# Designing a minibinder against NusA

The target is the probable transcription termination protein NusA from Euryarchaeota, possibly a single domain of it.

Target sequence: MIRTICFKERRYIEELRILTRATALDCIIDERFDRIVYLIKEGDMGLAIGRKGSNIRKMQRVLGKRIEMVEYSPEIEQFAKNVFKPADVVGVAKGDDGKLTVYISPNDLGIAIGKGGCTIEKARLLLARYFDTELGEVLAGSDTHA

Starting binder: SITIDEFILLIFKIGVLSTALNALEKMDKEEPEDEEAEEELEEMKEDLREEAKDLRKEIIKTIKKMN

Here is the predicted structure of the unmutated complex.
Amino acid sequence: MIRTICFKERRYIEELRILTRATALDCIIDERFDRIVYLIKEGDMGLAIGRKGSNIRKMQRVLGKRIEMVEYSPEIEQFAKNVFKPADVVGVAKGDDGKLTVYISPNDLGIAIGKGGCTIEKARLLLARYFDTELGEVLAGSDTHA
Amino acid sequence: SITIDEFILLIFKIGVLSTALNALEKMDKEEPEDEEAEEELEEMKEDLREEAKDLRKEIIKTIKKMN
Repeated sequence: MIRTICFKERRYIEELRILTRATALDCIIDERFDRIVYLIKEGDMGLAIGRKGSNIRKMQRVLGKRIEMVEYSPEIEQFAKNVFKPADVVGVAKGDDGKLTVYISPNDLGIAIGKGGCTIEKARLLLARYFDTELGEVLAGSDTHA
Repeated sequence: SITIDEFILLIFKIGVLSTALNALEKMDKEEPEDEEAEEELEEMKEDLREEAKDLRKEIIKTIKKMN
């Protein structure tokens, strides 16, 4: 598979830096869901989003596309929490098959899946790309039954 | 003279300026539904104008460096 993402993705990363001053580590152009997903350097989410979301709204108006921002974390559980926001991730576990199971607060399961599965597919891509880990199941869970 | 990387960044900056100016033009045609929405729109337009102004200066500076 030949990728041209270096040029296009670099353009979107620079656009974020110019308009918000935030640094993105990567950018995913997700045409299936008509969105651009930025992987934001740890600590830069405040800059990227802006006061009351002013910067992310500005980005969406300028780019004419839906913008999603995920803060990077070197710890896989924290990264999963960041990816599934605003759904509440109560825990993660690796199964016998090496896949990551993500446990979501019961009331948030719909949010964790996302419309058309968009959030689950975002998580699948990011976990594979940055943690070399396949997303397994996304299940409702609680602290007492984890 | 400038490097290939500097030239690519220049191309990106010109593209961002173009999309920012296009967004400003569209915002000028919007009719906000209430006073709060109008204030929000004007704040965003002012911010984008300032960023476009700074970006234009950077582009001109880089072009002069090429000459």

All structures and outcomes here are computed predictions, not experimental measurements.

## The contacts with target Arg57, Lys58 and Arg61

The first mutant is M44L+D47E, both in binder helix 2. Met44 lies against target Arg57, Lys58 and Arg61, and Asp47 forms a salt bridge with Lys58. The predicted interaction loses strength against the parent sequence, the best design so far. Glu47 keeps the bridge, but Leu44 no longer reaches Arg57. Either mutation could be responsible.

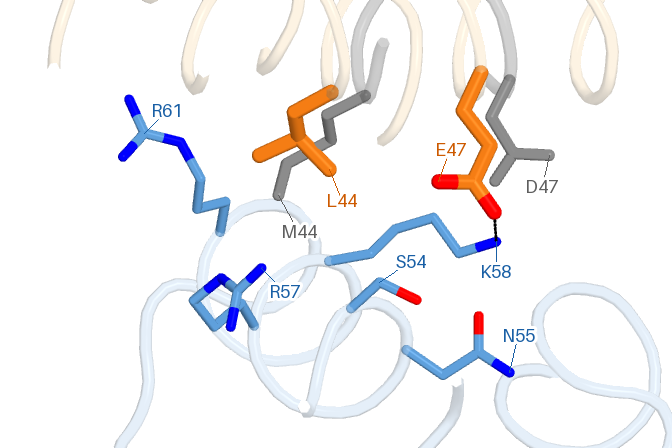
M44L+D47E near target Arg57, Lys58 and Arg61, with old side chains gray, new ones orange and target residues blue. Only one of the repeated predictions is pictured each time, with dashes for its possible hydrogen bonds; some don't hold up in repeat predictions, and the text doesn't count them.

In A20W+E30Q+M44Y, binder Ala20 grazes target Val62, loop residue Glu30 pairs with target Arg61, and Met44 covers the same basic patch. The predicted verdict is a large loss. No reliable binding arrangement emerges, perhaps because the added aromatic rings crowd the interface.

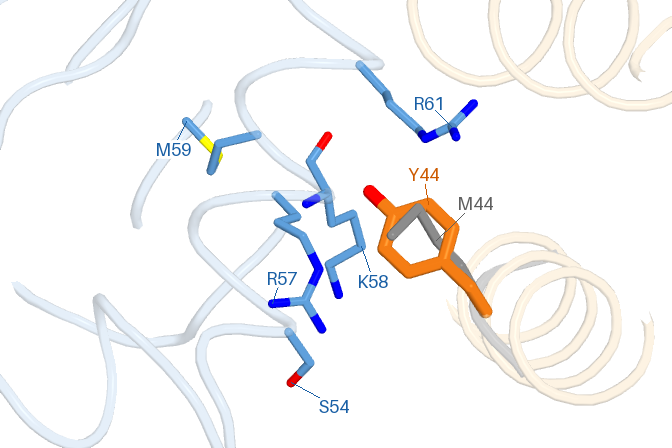
M44Y superimposed on the parent's pose, near target Arg57, Lys58 and Arg61.

## Helix 1 along target Glu14 to Leu19

L9F+V16L+M27E replaces three helix 1 residues: Leu9 touches target Glu14, Val16 meets target Glu15, Ile18 and Leu19, and Met27 rests on target Arg61. Modelled binding is much poorer. The mutant cannot be placed with confidence, so no contacts explain the result, though excess bulk at 9 or 16 is plausible.

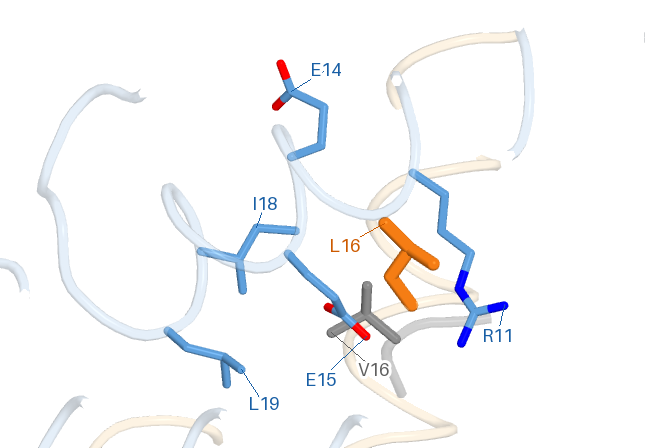
V16L beside target Glu15, Ile18 and Leu19.

G15I+V16F changes Gly15, whose backbone hydrogen-bonds to target Arg11, and its neighbor Val16. The computed outcome is a loss. Ile15 packs against Arg11, and Phe16 and binder Thr19 reach target Val62. However, Thr19 loses its hydrogen bond to target Glu15, and binder Met27 and Leu48 lose contact with target Arg61 and Lys58, respectively. The extra bulk may shift the binder.

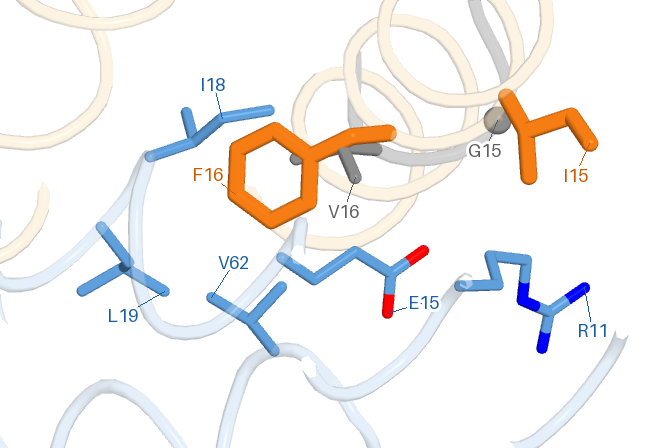
G15I+V16F with target Arg11, Glu15, Ile18, Leu19 and Val62.

## Helix 2 beside target Ile18, Leu19 and Lys58

In D34S+E51I+I60K, only Glu51 starts in steady contact, touching target Leu19 and forming a salt bridge with target Lys58. The predicted interaction gains greatly in strength, and this mutant becomes the parent sequence. Ile51 packs against both residues, while binder Asp5 gains a bridge to target Arg10. Isoleucine probably suits the leucine and the lysine's hydrocarbon stem better than a carboxylate does, although Ser34 and Lys60 could contribute from outside the interface.

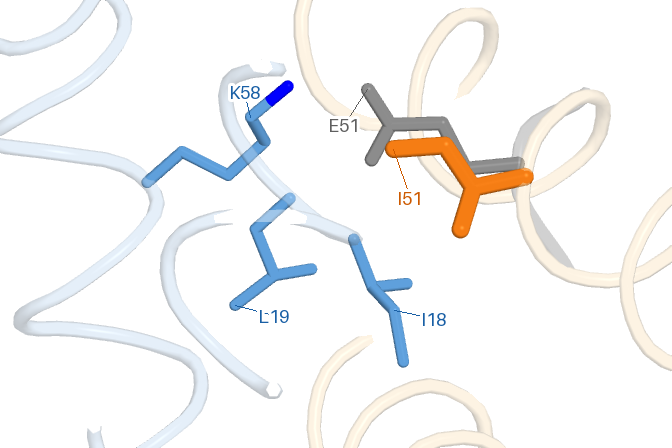
E51I beside target Ile18, Leu19 and Lys58.

D47S+L55F alters Asp47, which packs and pairs with target Lys58, and Leu55, which touches target Ile18. The computed verdict is a heavy loss. No dependable complex results; the missing charge, the larger ring or both may be responsible.

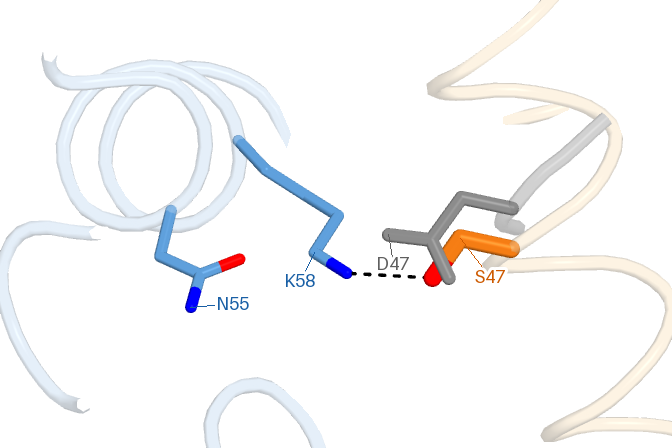
D47S near target Asn55 and Lys58.

## Helix 1 from target Arg10 to Val62

In L9Y+V16A+A23P, Leu9 starts against target Glu14, Val16 against target Glu15 and Ile18, and Ala23 against target Val62. Predicted binding is far poorer. Tyr9 retains Glu14, Ala16 keeps only Ile18, and Pro23 merely brushes target Arg61 and Val62. Binder Asp5 loses its bridge, and Ile51 leaves target Lys58. Proline is a likely suspect because it disrupts helical hydrogen bonding.

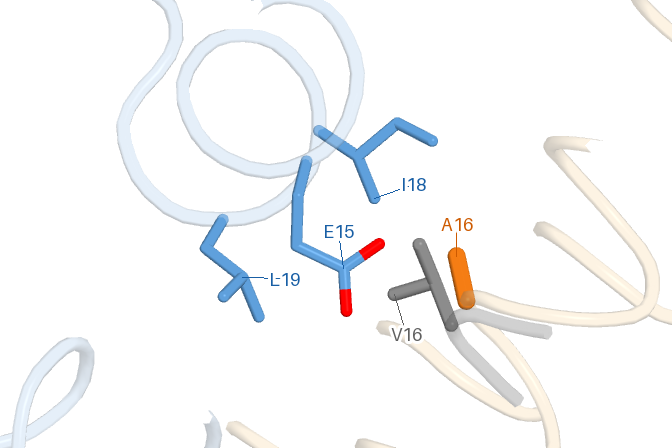
V16A near target Glu15, Ile18 and Leu19.

D5E+A20I lengthens Asp5, the partner of target Arg10, and enlarges Ala20, which scarcely reaches target Val62. The modelled outcome is an improvement, and both mutations are carried forward. Glu5 keeps the bridge and Ile20 packs against target Leu19. Binder Thr19 now hydrogen-bonds to target Arg11 and touches Val62. Isoleucine plausibly fills hydrophobic space that alanine leaves open, though its effect is not isolated.

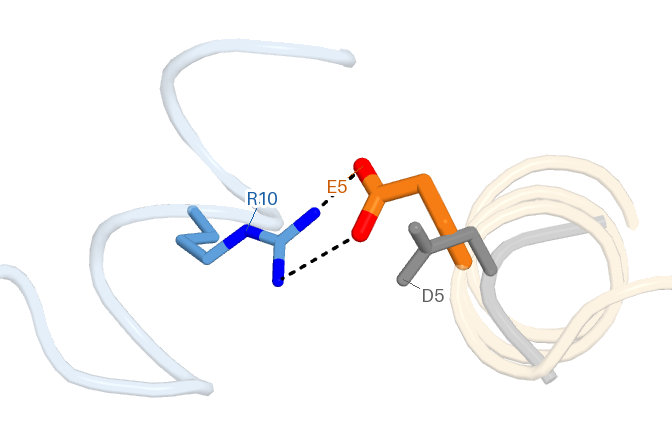
D5E beside target Arg10.

G15I+V16A+T19K changes Gly15 and Thr19, both hydrogen-bonded to target Arg11, and Val16, which lies on target Glu15 and Ile18. Thr19 also touches target Val62. The computed interaction gains strength, making this the new parent sequence. Ile15 packs against Arg11, and Ala16 keeps only faint contacts. Lys19 packs and forms a salt bridge with Glu15, which may outweigh repulsion from nearby Arg11. G15I and V16A each appear earlier in losing mutants, so their value may depend on their companions.

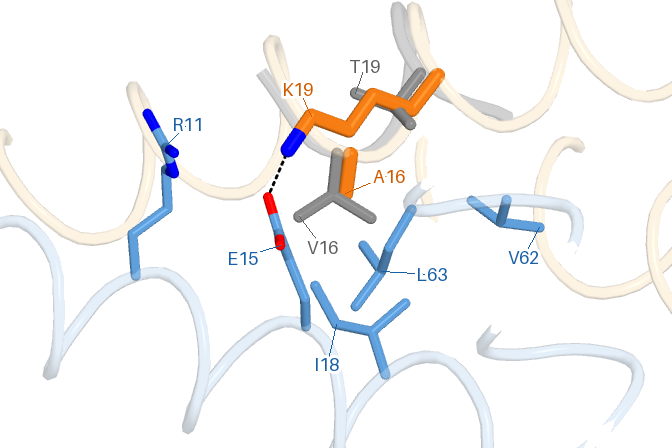
T19K+V16A with target Arg11, Glu15, Ile18 and Val62.

## The target's Phe7 patch and Lys58

In I8M+F12Q+D47Y, Ile8 skims target Phe7 and Arg10, Phe12 nestles among target Phe7, Arg10, Arg11 and Glu14, and Asp47 pairs with target Lys58. The predicted verdict is a large loss. Met8 packs more closely, but Gln12 misses Arg10. Tyr47 touches Lys58 and hydrogen-bonds to the backbone of target Leu19, while binder Leu48 loses Lys58. These new contacts apparently cannot replace the ring at 12 and the salt bridge at 47.

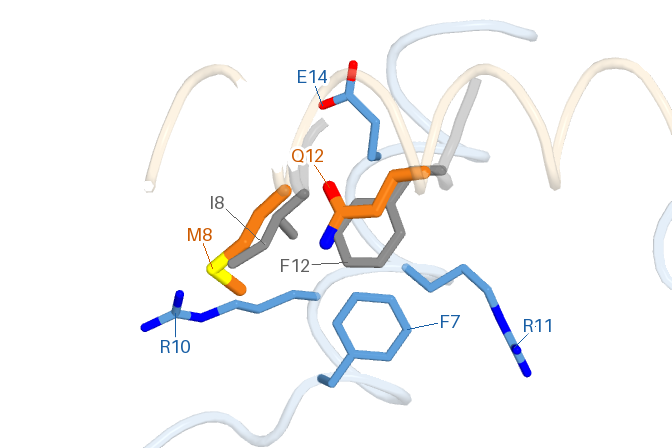
F12Q+I8M with target Phe7, Arg10, Arg11 and Glu14.

I20S+D47R replaces Ile20, now packed against target Leu19 and Val62, and again removes the acid facing target Lys58. Binding is expected to be much poorer. The mutant has no trustworthy placement. Serine offers little to a hydrophobic patch and arginine should repel lysine, so both mutations may hurt.

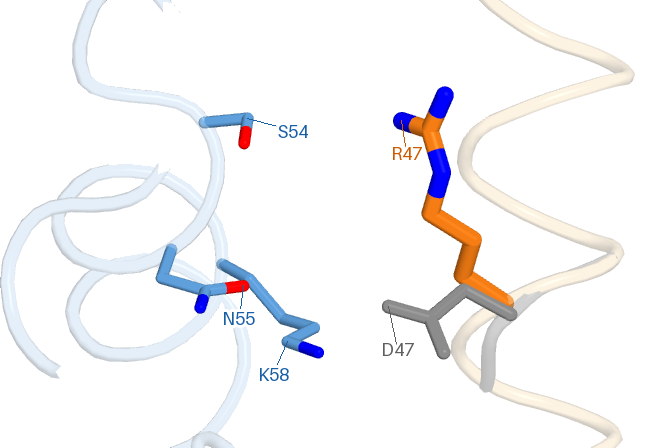
D47R superimposed on the parent's pose, near target Asn55 and Lys58.

## Target Arg57 and the binder's outer surface

In N22I+M44D+N67Q, Met44 spans target Arg57, Lys58 and Arg61, while neither asparagine has a steady partner. The predicted outcome is essentially no change, and the parent sequence stays. Asp44 trades that packing for a salt bridge to Arg57, which binder Glu40 now also packs against. Charge pairing seems able to substitute for methionine's packing here.

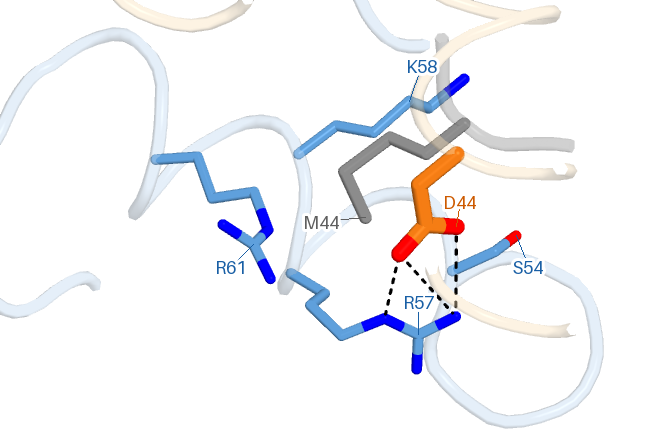
M44D near target Arg57, Lys58 and Arg61.

S18A+E38K+R56I changes binder residues with no lasting target contact. The modelled interaction keeps roughly the strength of the parent sequence, which is retained. The replacements also stay clear of the target, which probably explains the tolerance.

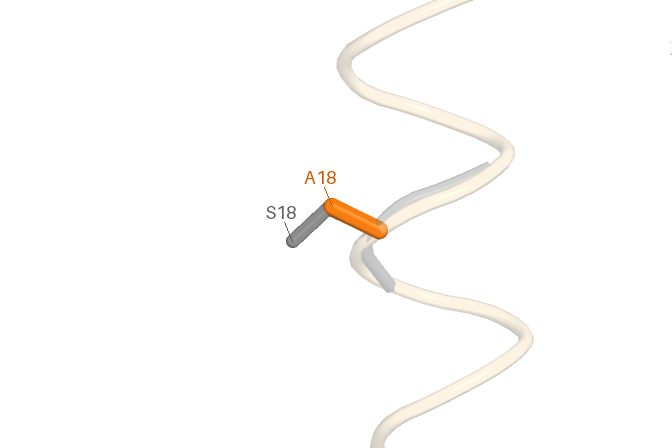
S18A, with no target residue close enough to draw.

## Charged and hydrophobic contacts across both helices

K19Y+E40Q+L48E removes Lys19, paired with target Glu15, Glu40, paired with target Arg57, and Leu48, packed against target Lys58 and Val62. The computed verdict is a severe loss. No convincing complex forms. Two salt bridges are given up and a charge is introduced beside valine, so the cause cannot be singled out.

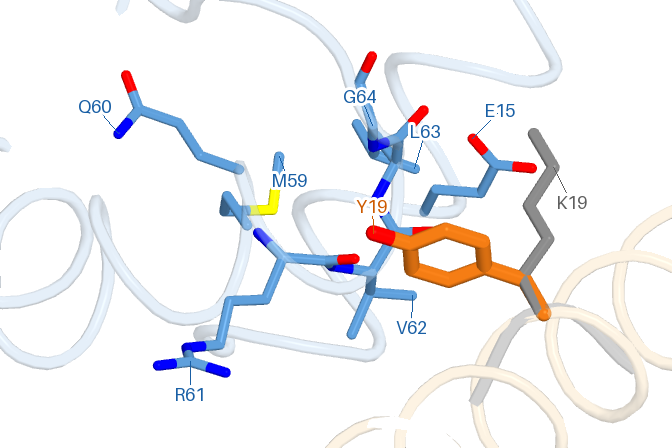
K19Y superimposed on the parent's pose, near target Glu15, Val62 and Leu63.

F12R+E40L+M44N changes Phe12 in the target's Phe7 patch, together with Glu40 and Met44, both contacting target Arg57. Predicted binding is far poorer. The binder's position is again unresolved. Arg12 would face target Arg10 and Arg11, likely a repulsive arrangement, and neither Leu40 nor Asn44 offers Arg57 a countercharge.

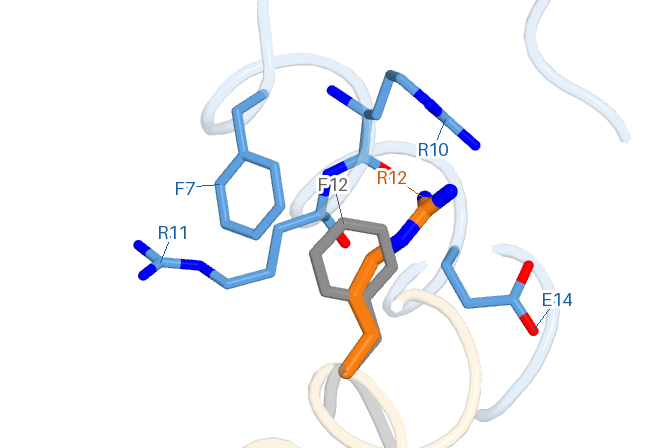
F12R superimposed on the parent's pose, among target Phe7, Arg10, Arg11 and Glu14.

## The contacts with target Arg10, Leu19 and Arg61

In E5W+L9I+I20V, Glu5 starts paired with target Arg10, Leu9 touches target Glu14, and Ile20 contacts target Leu19 and Val62. The computed outcome is little change, so the parent sequence stands. Trp5 packs on Arg10, Ile9 keeps Glu14, and Val20 only grazes its partners. Binder Glu43 gains a bridge to target Arg51, and binder Ile51 regains target Lys58, possibly offsetting the losses.

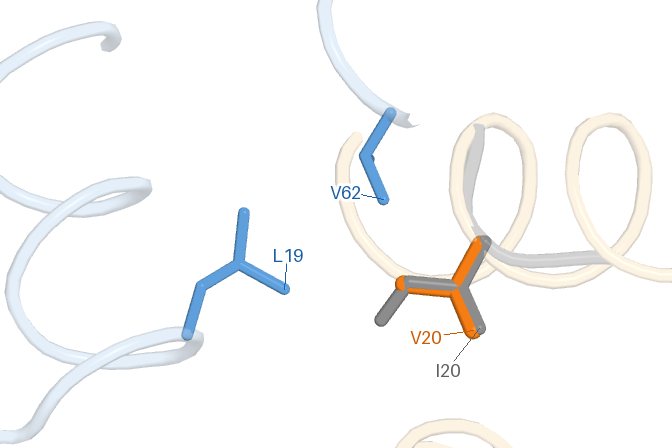
I20V beside target Leu19 and Val62.

I8L+E30N+E40R alters Ile8, lightly touching target Phe7 and Arg10, and the glutamates paired with target Arg61 and Arg57. The predicted interaction holds about level, and the mutations are not kept. Leu8 packs against Phe7, and binder Ile51 against target Lys58. Asn30 hardly reaches Arg61, and Arg40 puts a like charge beside Arg57. Those two bridges appear dispensable, unless the added packing masks their loss.

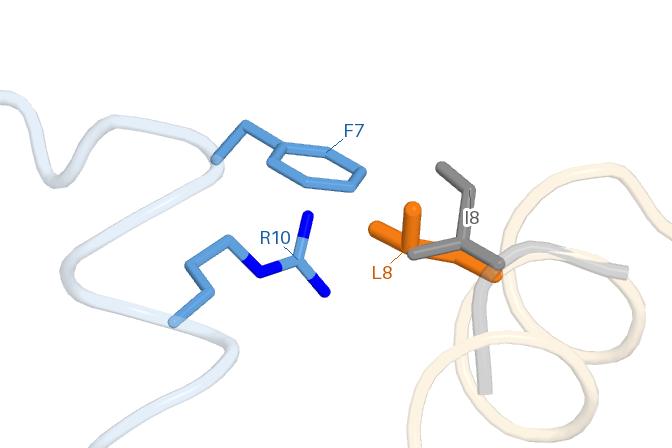
I8L beside target Phe7 and Arg10.

## What the target wants

The best design combines D5E+G15I+V16A+T19K+A20I+D34S+E51I+I60K. It has a confidently modelled interface and is predicted to bind far better than the start.

Final binder: SITIEEFILLIFKIIALSKILNALEKMDKEEPESEEAEEELEEMKEDLREIAKDLRKEIKKTIKKMN

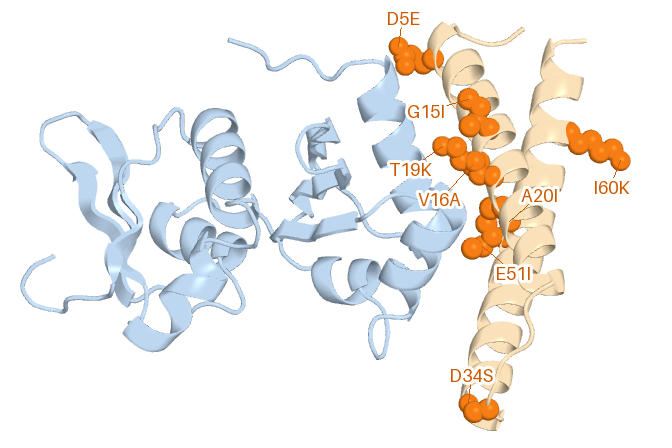
The final complex, with the target pale blue, the binder pale orange and side chains that differ from the start as orange spheres.

The predictions favor hydrophobic packing flanked by complementary charges, although every inference rests on combined mutations. On binder helix 1, they favor Phe12 in the target's Phe7 patch, an aliphatic residue at 9, and Ile15 with a small residue at 16 and Lys19 facing target Glu15. Binder Ile20, Ala23, Leu48, Ile51 and Leu55 cover the hydrophobic surface of target Ile18, Leu19 and Val62. Asp47 opposite target Lys58 is worth keeping, since every mutant replacing it fares worse, even the one with glutamate.

Binder positions 5, 30 and 40 appear more flexible, and 44 accepts methionine or aspartate. The predictions argue against added aromatic bulk at 9, 16, 20, 44 or 55, proline within helix 1, polar replacements at 12, 20 or 48, and positive charge at 12 or 47.